# Designing a minibinder against a Treponema transposase

The target was an IS3/IS911 family transposase from Treponema, or possibly one domain of it. The site was a mostly helical surface, where hydrophobic side chains lay among charged and polar ones.

Target sequence: MGRKRKDFSDKFKLEVAKEALKKRAKEAEVAAKYSIAPSTLSEWMEQFLEGKLETDEQKALREENERLRAKQDEMLASLGKKQLEVDLLKKKLHLD

Starting binder, 89 residues: SSKRKVKKALVELLKNLLVVISEGEEDDDDEKTVKKKHKNVIRKAFKKYDLSPKDRRIILNRVRIRLGDDSKALEEVLEEFEEELKKEQ

The two are predicted to dock like this:
Amino acid sequence: MGRKRKDFSDKFKLEVAKEALKKRAKEAEVAAKYSIAPSTLSEWMEQFLEGKLETDEQKALREENERLRAKQDEMLASLGKKQLEVDLLKKKLHLD
Amino acid sequence: SSKRKVKKALVELLKNLLVVISEGEEDDDDEKTVKKKHKNVIRKAFKKYDLSPKDRRIILNRVRIRLGDDSKALEEVLEEFEEELKKEQ
């Protein structure tokens, strides 16, 4: 009961969760190795898989990548709209 | 929805790719064999979840951020998939 109050770093939790996922059938051995409750280890494994357990660097990279992709999508949509407008104008002016 | 498919695919990929990493370390497989295993896992997930090219790029980037430091072979495989997606655009 009460083991949820230990203060483990996010990096430590992340590495232990990855080890447990690599050793699926040996999850209880991993919990015993680090002296943590099986339920605590299950929480870390779930948090890792759900993207809730990240280093600060990983979070920053993920957020920046998401921002850049959104910007790229906006630029591509704008270019597509402008190309259509050019095509319609060319037809009205009998260009091409 | 597309967000739910991406989440499910990512969870499956993280689980299965970590197993391939572990097997490569324990079995002392050569780099080509490990890369083939990684490629198979990724292809199966892309097909199983019917991921669009956009969602595939999201998945590949998130896998690289989460696991890229854990395996050079996986990082190289991720780059190969990203290159293939660029050619399809």

All structures and binding effects described here were inferred by computation, and none was measured.

Two binder helices faced the target. On helix 1, Val11, Leu14, Lys15 and Leu18 covered a patch around the target's Leu21, Phe48 and Leu49. Helix 3 ran along the target from Gln58 to Asp73 and also reached its Lys18 and Phe48. Each candidate carried one or more swaps and was compared with the parent, the best design up to that point.

1. L14A, on helix 1, was predicted to be harmless, and the parent stayed. Leucine had rested against the target's Phe48 and Leu49, which alanine hardly reached. New contacts elsewhere, including a salt bridge from binder Asp70 to target Lys22, may have compensated.

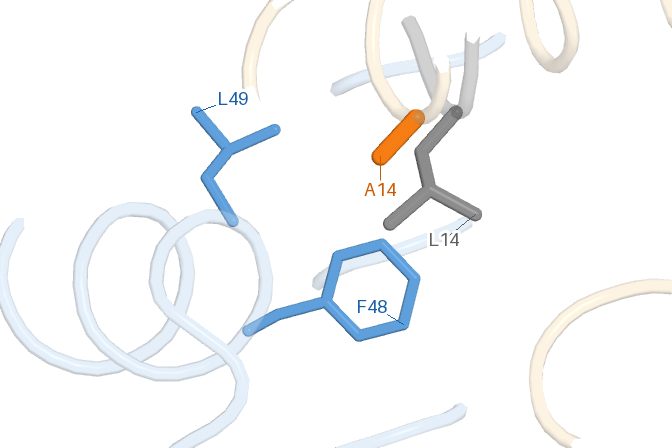
L14A beside target Phe48 and Leu49, with the old side chain gray, the new one orange and target residues blue. Each close-up shows one of several predicted models, with close polar atoms joined by dashes; the description keeps to bonds found in a majority of the models.

2. V19I, R66K and D70E together left predicted affinity about level and were not kept. Each preserved its chemical character: binder Ile19 still met target Arg24, and binder Lys66 still met target Phe48, though its hydrogen bond moved to the backbone of target Leu53. Binder Glu70 paired with the target's Lys18 and Lys22 but approached its negative Glu15.

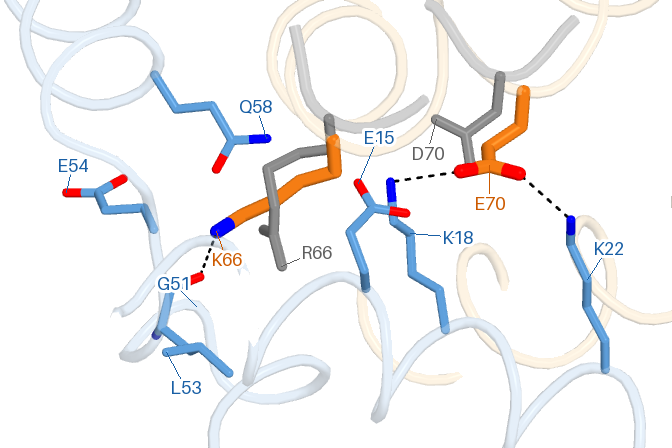
R66K and D70E, with target residues including Glu15, Lys18, Lys22 and Leu53.

3. R62Q with D70P was disfavored by the calculation. These helix 3 swaps removed salt bridges to target Glu66 and Lys18, respectively, and the binder's Leu14 and Ile65 lost some packing. Proline can also distort a helix, but neither swap was tested alone.

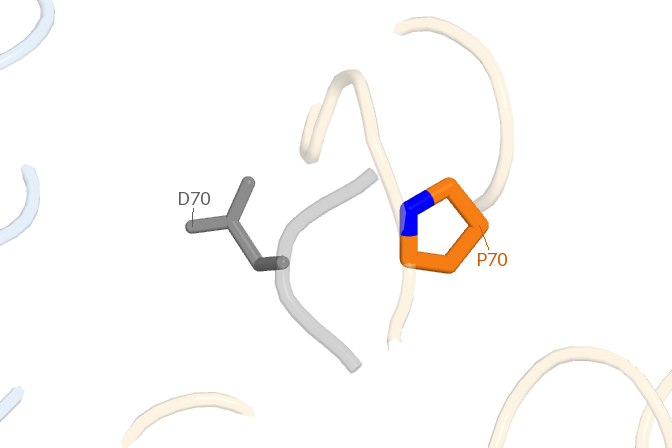
D70P, with the old binder laid onto the new pose.

4. With N61H, I65Q and D70Q, predicted affinity was far lower. In the parent, Asn61 had hydrogen-bonded to target Asn65, Ile65 had nestled against the target's Gln58, Leu61 and Arg62, and Asp70 had paired with target Lys18. The candidate could not be placed reliably, so its contacts offered no explanation.

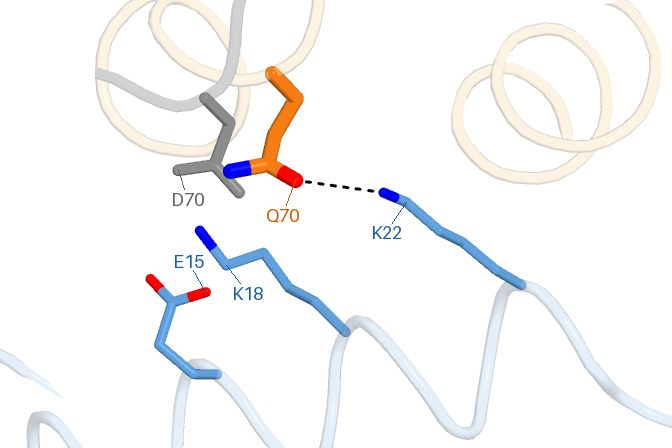
D70Q, with target Glu15, Lys18 and Lys22.

5. N61E, on helix 3, was expected to enhance affinity, and this candidate became the parent. Glutamate kept asparagine's hydrogen bond and packing with target Asn65 and added a salt bridge to target Arg69. That charge pair probably explained the gain, which came despite binder Val19 losing its packing against target Arg24.

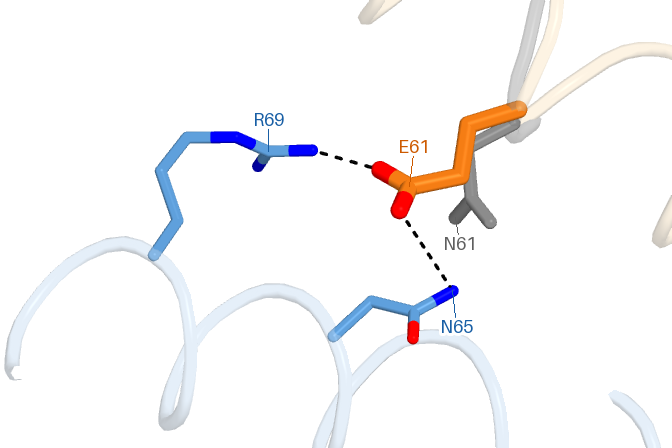
N61E, with target Asn65 and Arg69.

6. K7R made little difference to predicted affinity and was set aside. Neither lysine nor arginine at this helix 1 position held a steady contact with the target.

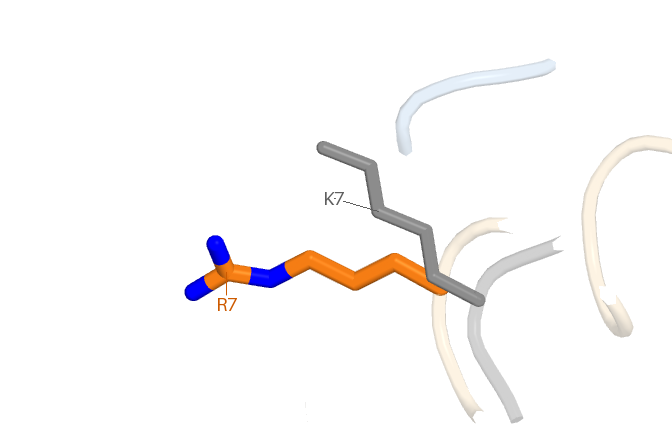
The K7R swap on the binder.

7. V11A, L14I and I65R together were predicted to be very harmful. They altered both helices at once, where Val11 and Leu14 had covered target Leu49 and Ile65 had sat against target Leu61. No dependable binding pose emerged. An arginine facing target Arg62 may have been repelled, but the three effects could not be separated.

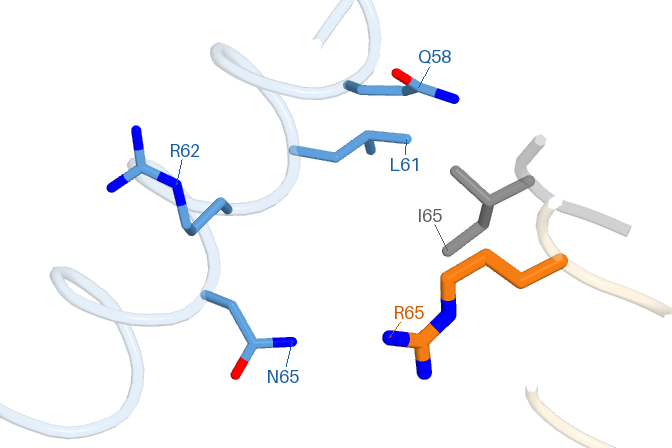
I65R, with target Gln58, Leu61, Arg62 and Asn65.

8. V11K with R66Y was favored by the calculation, and both were carried forward. Binder Lys11 kept valine's contact with target Leu49 and added a salt bridge to target Glu46. Binder Tyr66, like the arginine, lay against target Phe48, but also met the target's Gly51 and Glu54, hydrogen-bonding to the latter and, through its backbone, to target Lys18. Either swap, or both, could have supplied the gain.

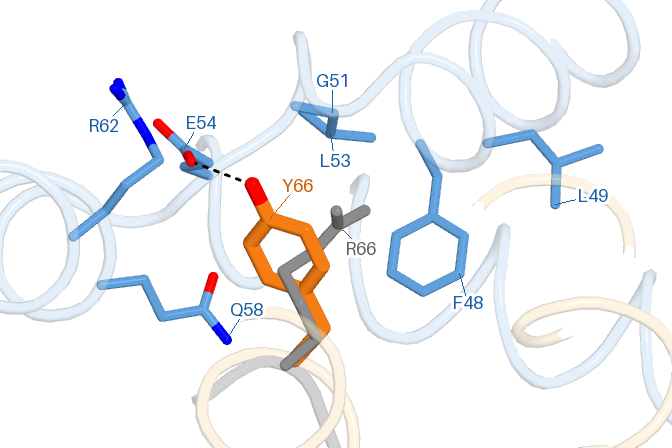
R66Y, with target residues including Phe48, Gly51 and Glu54.

9. K15R, I21V and K54L were predicted to be neutral, so the parent stood. Binder Arg15 leaned on target Leu49 as lysine had. The other two positions only grazed the target before and after, which may be why they mattered little.

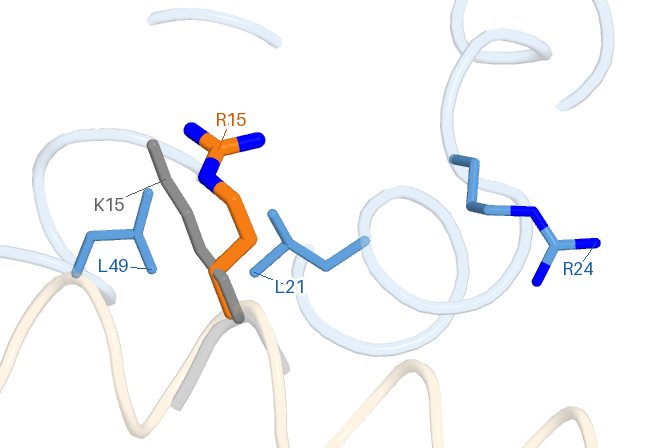
K15R, with target Leu21, Arg24 and Leu49.

10. K15M with R62K scarcely moved predicted affinity and was not adopted. Methionine preserved the contact with target Leu49, suggesting that it needed no charge. Binder Lys62 gave up a salt bridge to target Glu66 but also left the like-charged target Arg62, perhaps an even trade.

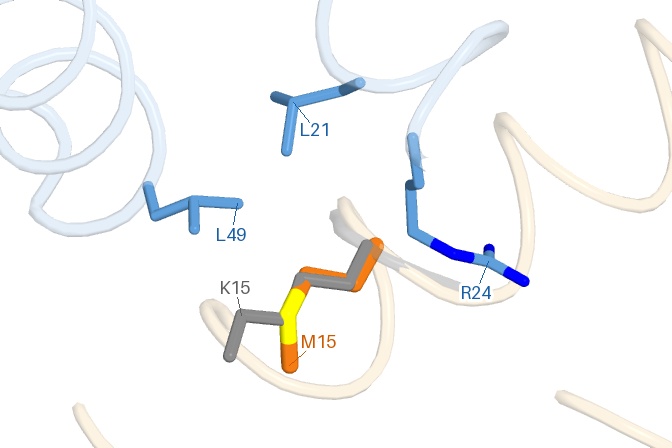
K15M, with target Leu21, Arg24 and Leu49.

11. I65H alone was expected to reduce affinity sharply. Histidine kept contact with target Gln58 and hydrogen-bonded to target Glu54, but lost isoleucine's packing against the target's Leu61 and Arg62. Its neighbors on helix 3 lost contacts too, including the hydrogen bond from Tyr66 to target Glu54. This spot apparently suited a branched hydrophobic side chain, consistent with the glutamine and arginine candidates.

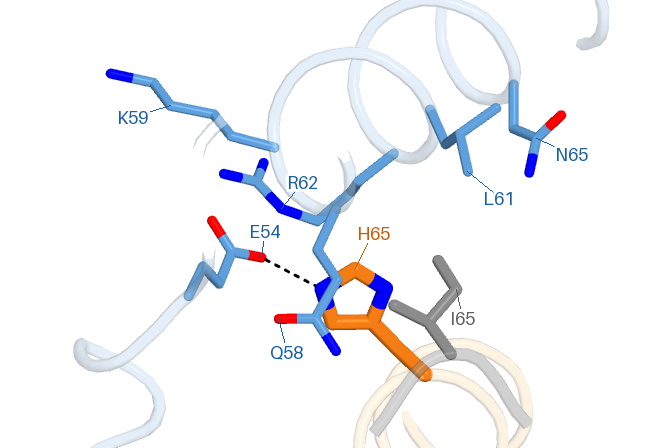
I65H, with target residues including Glu54, Gln58, Leu61 and Arg62.

12. K11F and N16Q were predicted to be harmless but were not retained. Phenylalanine stayed on target Leu49 and exchanged the salt bridge to target Glu46 for packing against target Glu50. Binder position 16 lost only a faint contact with target Arg24. The Glu46 bridge therefore seemed replaceable.

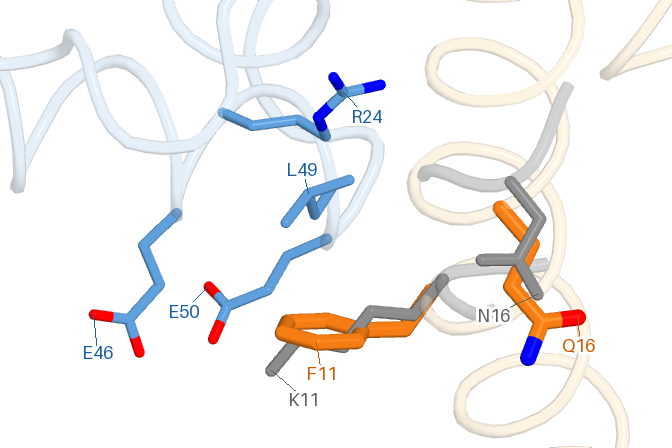
K11F and N16Q, with target Arg24, Glu46, Leu49 and Glu50.

13. For K15R with R57Y, the calculation had no clear preference, and the parent remained. Binder position 15 again held onto target Leu49. Binder Arg57 had only brushed the target's Arg69 and Gln72, and tyrosine found no lasting partner.

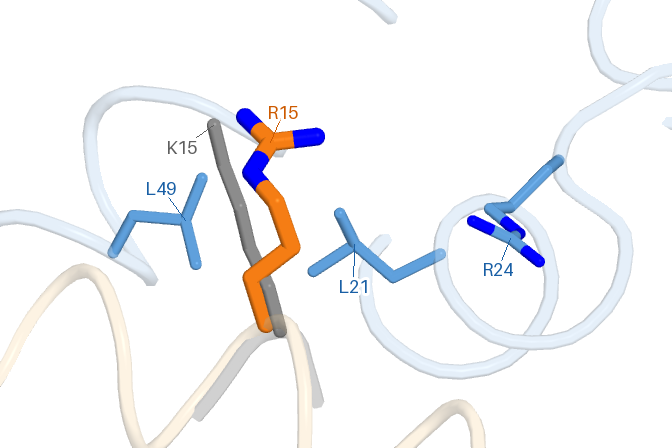
K15R beside target Leu21, Arg24 and Leu49.

14. With S22G, D30S and R62D, predicted affinity was higher, and all three entered the parent. Glycine loosened position 22's contact with target Lys22, which binder Ile21 now packed against, while loop position 30 had no steady contact either way. Binder Asp62 lost the salt bridge to target Glu66 but no longer set a positive charge beside target Arg62, which it only skimmed. Relief of repulsion was plausible, although no candidate isolated it.

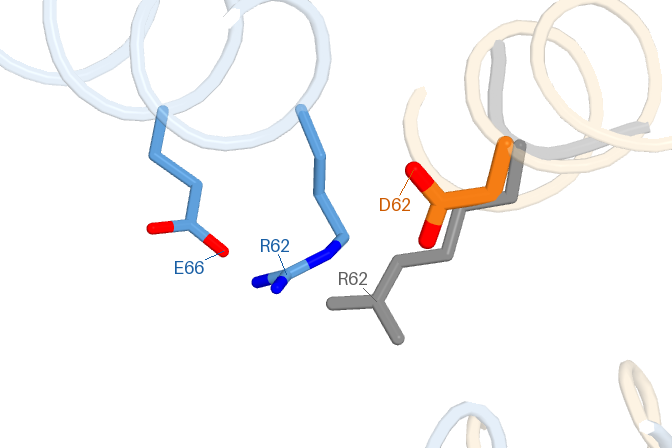
R62D, with target Arg62 and Glu66.

15. V6I with R57Q left predicted affinity much the same and was not kept. Binder position 6 stayed out of the interface. Glutamine lost the hydrogen bond that Arg57 made to target Gln72 in this parent, so that bond appeared dispensable.

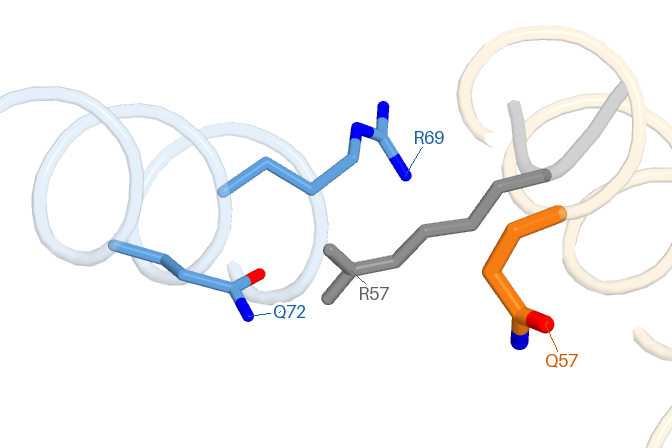
R57Q, with target Arg69 and Gln72.

16. L18W, on helix 1, was predicted to be harmful. Leucine had fitted among the target's Lys18, Leu21, Lys22 and Phe48. Tryptophan kept the first three and added a hydrogen bond to the target backbone, but both it and binder Leu14 lost target Phe48. The larger ring probably disturbed the fit, and new salt bridges to target Arg24 did not make up for it.

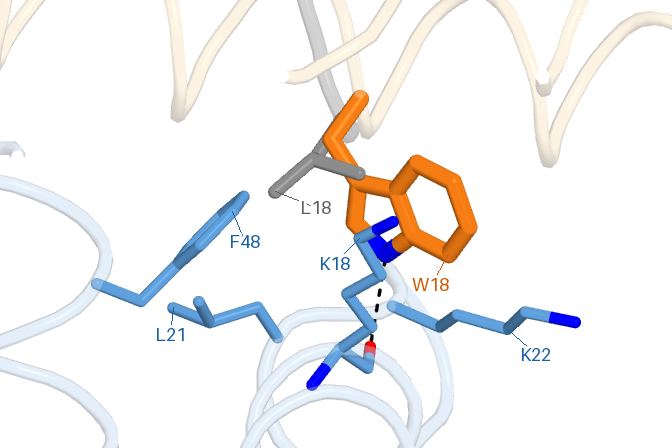
L18W, with target Lys18, Leu21, Lys22 and Phe48.

17. V19A, R43N and E75K were expected to have little effect on affinity, and the parent stayed. Alanine gave up valine's contact with target Arg24, possibly offset by a new salt bridge from binder Glu26 to target Lys26. The other two positions, on helices 2 and 4, lay outside the interface.

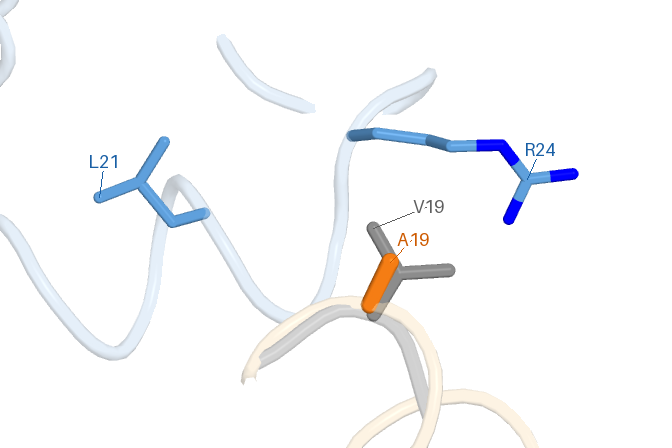
V19A, with target Leu21 and Arg24.

18. K7Y with E26D was neither favored nor disfavored by the calculation and was not adopted. On helix 1, tyrosine turned a glancing contact with target Glu50 into packing, while aspartate lost faint contacts with the target's Lys23 and Lys26. Both positions seemed peripheral.

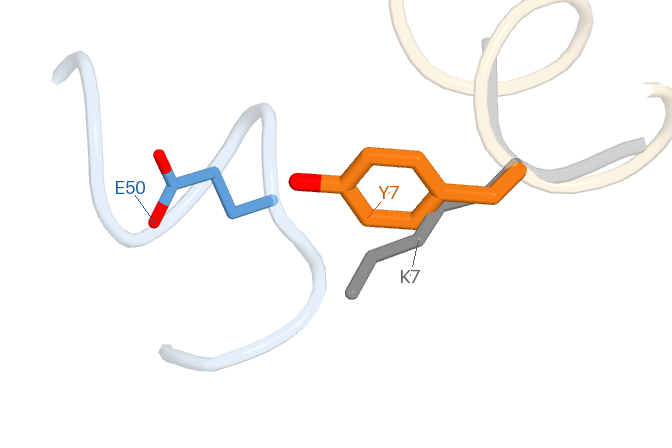
K7Y, with target Glu50.

The best design overall was candidate 14, carrying V11K, S22G, D30S, N61E, R62D and R66Y. Its predicted affinity was far higher than the starting binder's, and its interface was modelled with confidence.

Final sequence: SSKRKVKKALKELLKNLLVVIGEGEEDDDSEKTVKKKHKNVIRKAFKKYDLSPKDRRIILEDVRIYLGDDSKALEEVLEEFEEELKKEQ

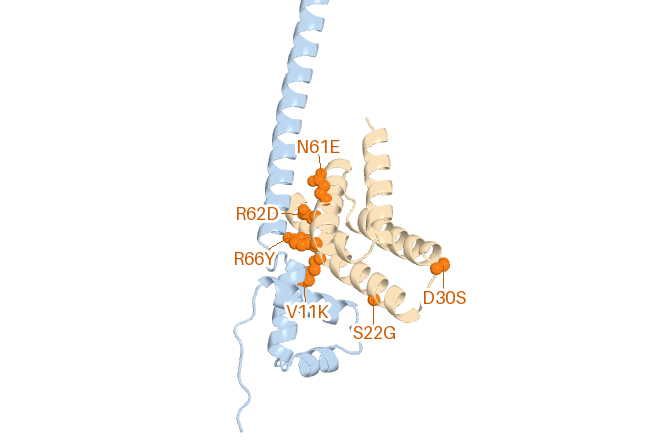
The final complex, with the target pale blue, the binder pale orange and side chains that differ from the start as orange spheres.

So what did this target want from a binder? The predictions favored two aliphatic anchors: Leu18 against the target's Leu21 and Phe48, and Ile65 against its Gln58, Leu61 and Arg62. They also favored glutamate at binder position 61, within reach of target Arg69, the only gain traced to a single swap.

The other gains came in groups. Binder Lys11 and Tyr66 were favored together, each combining packing near the target's Phe48 and Leu49 with a polar bond to a target glutamate. Binder Asp62, in place of a positive charge facing target Arg62, was favored along with Gly22 and Ser30. Binder positions 7, 15, 19 and 57 tolerated several side chains.

The predictions argued against a bulky ring at binder position 18 and against histidine, and probably other polar or charged residues, at 65. With less certainty, they favored keeping an acid at 70 near the target's Lys18 and Lys22: glutamate was tolerated there, while proline and glutamine appeared only in disfavored combinations.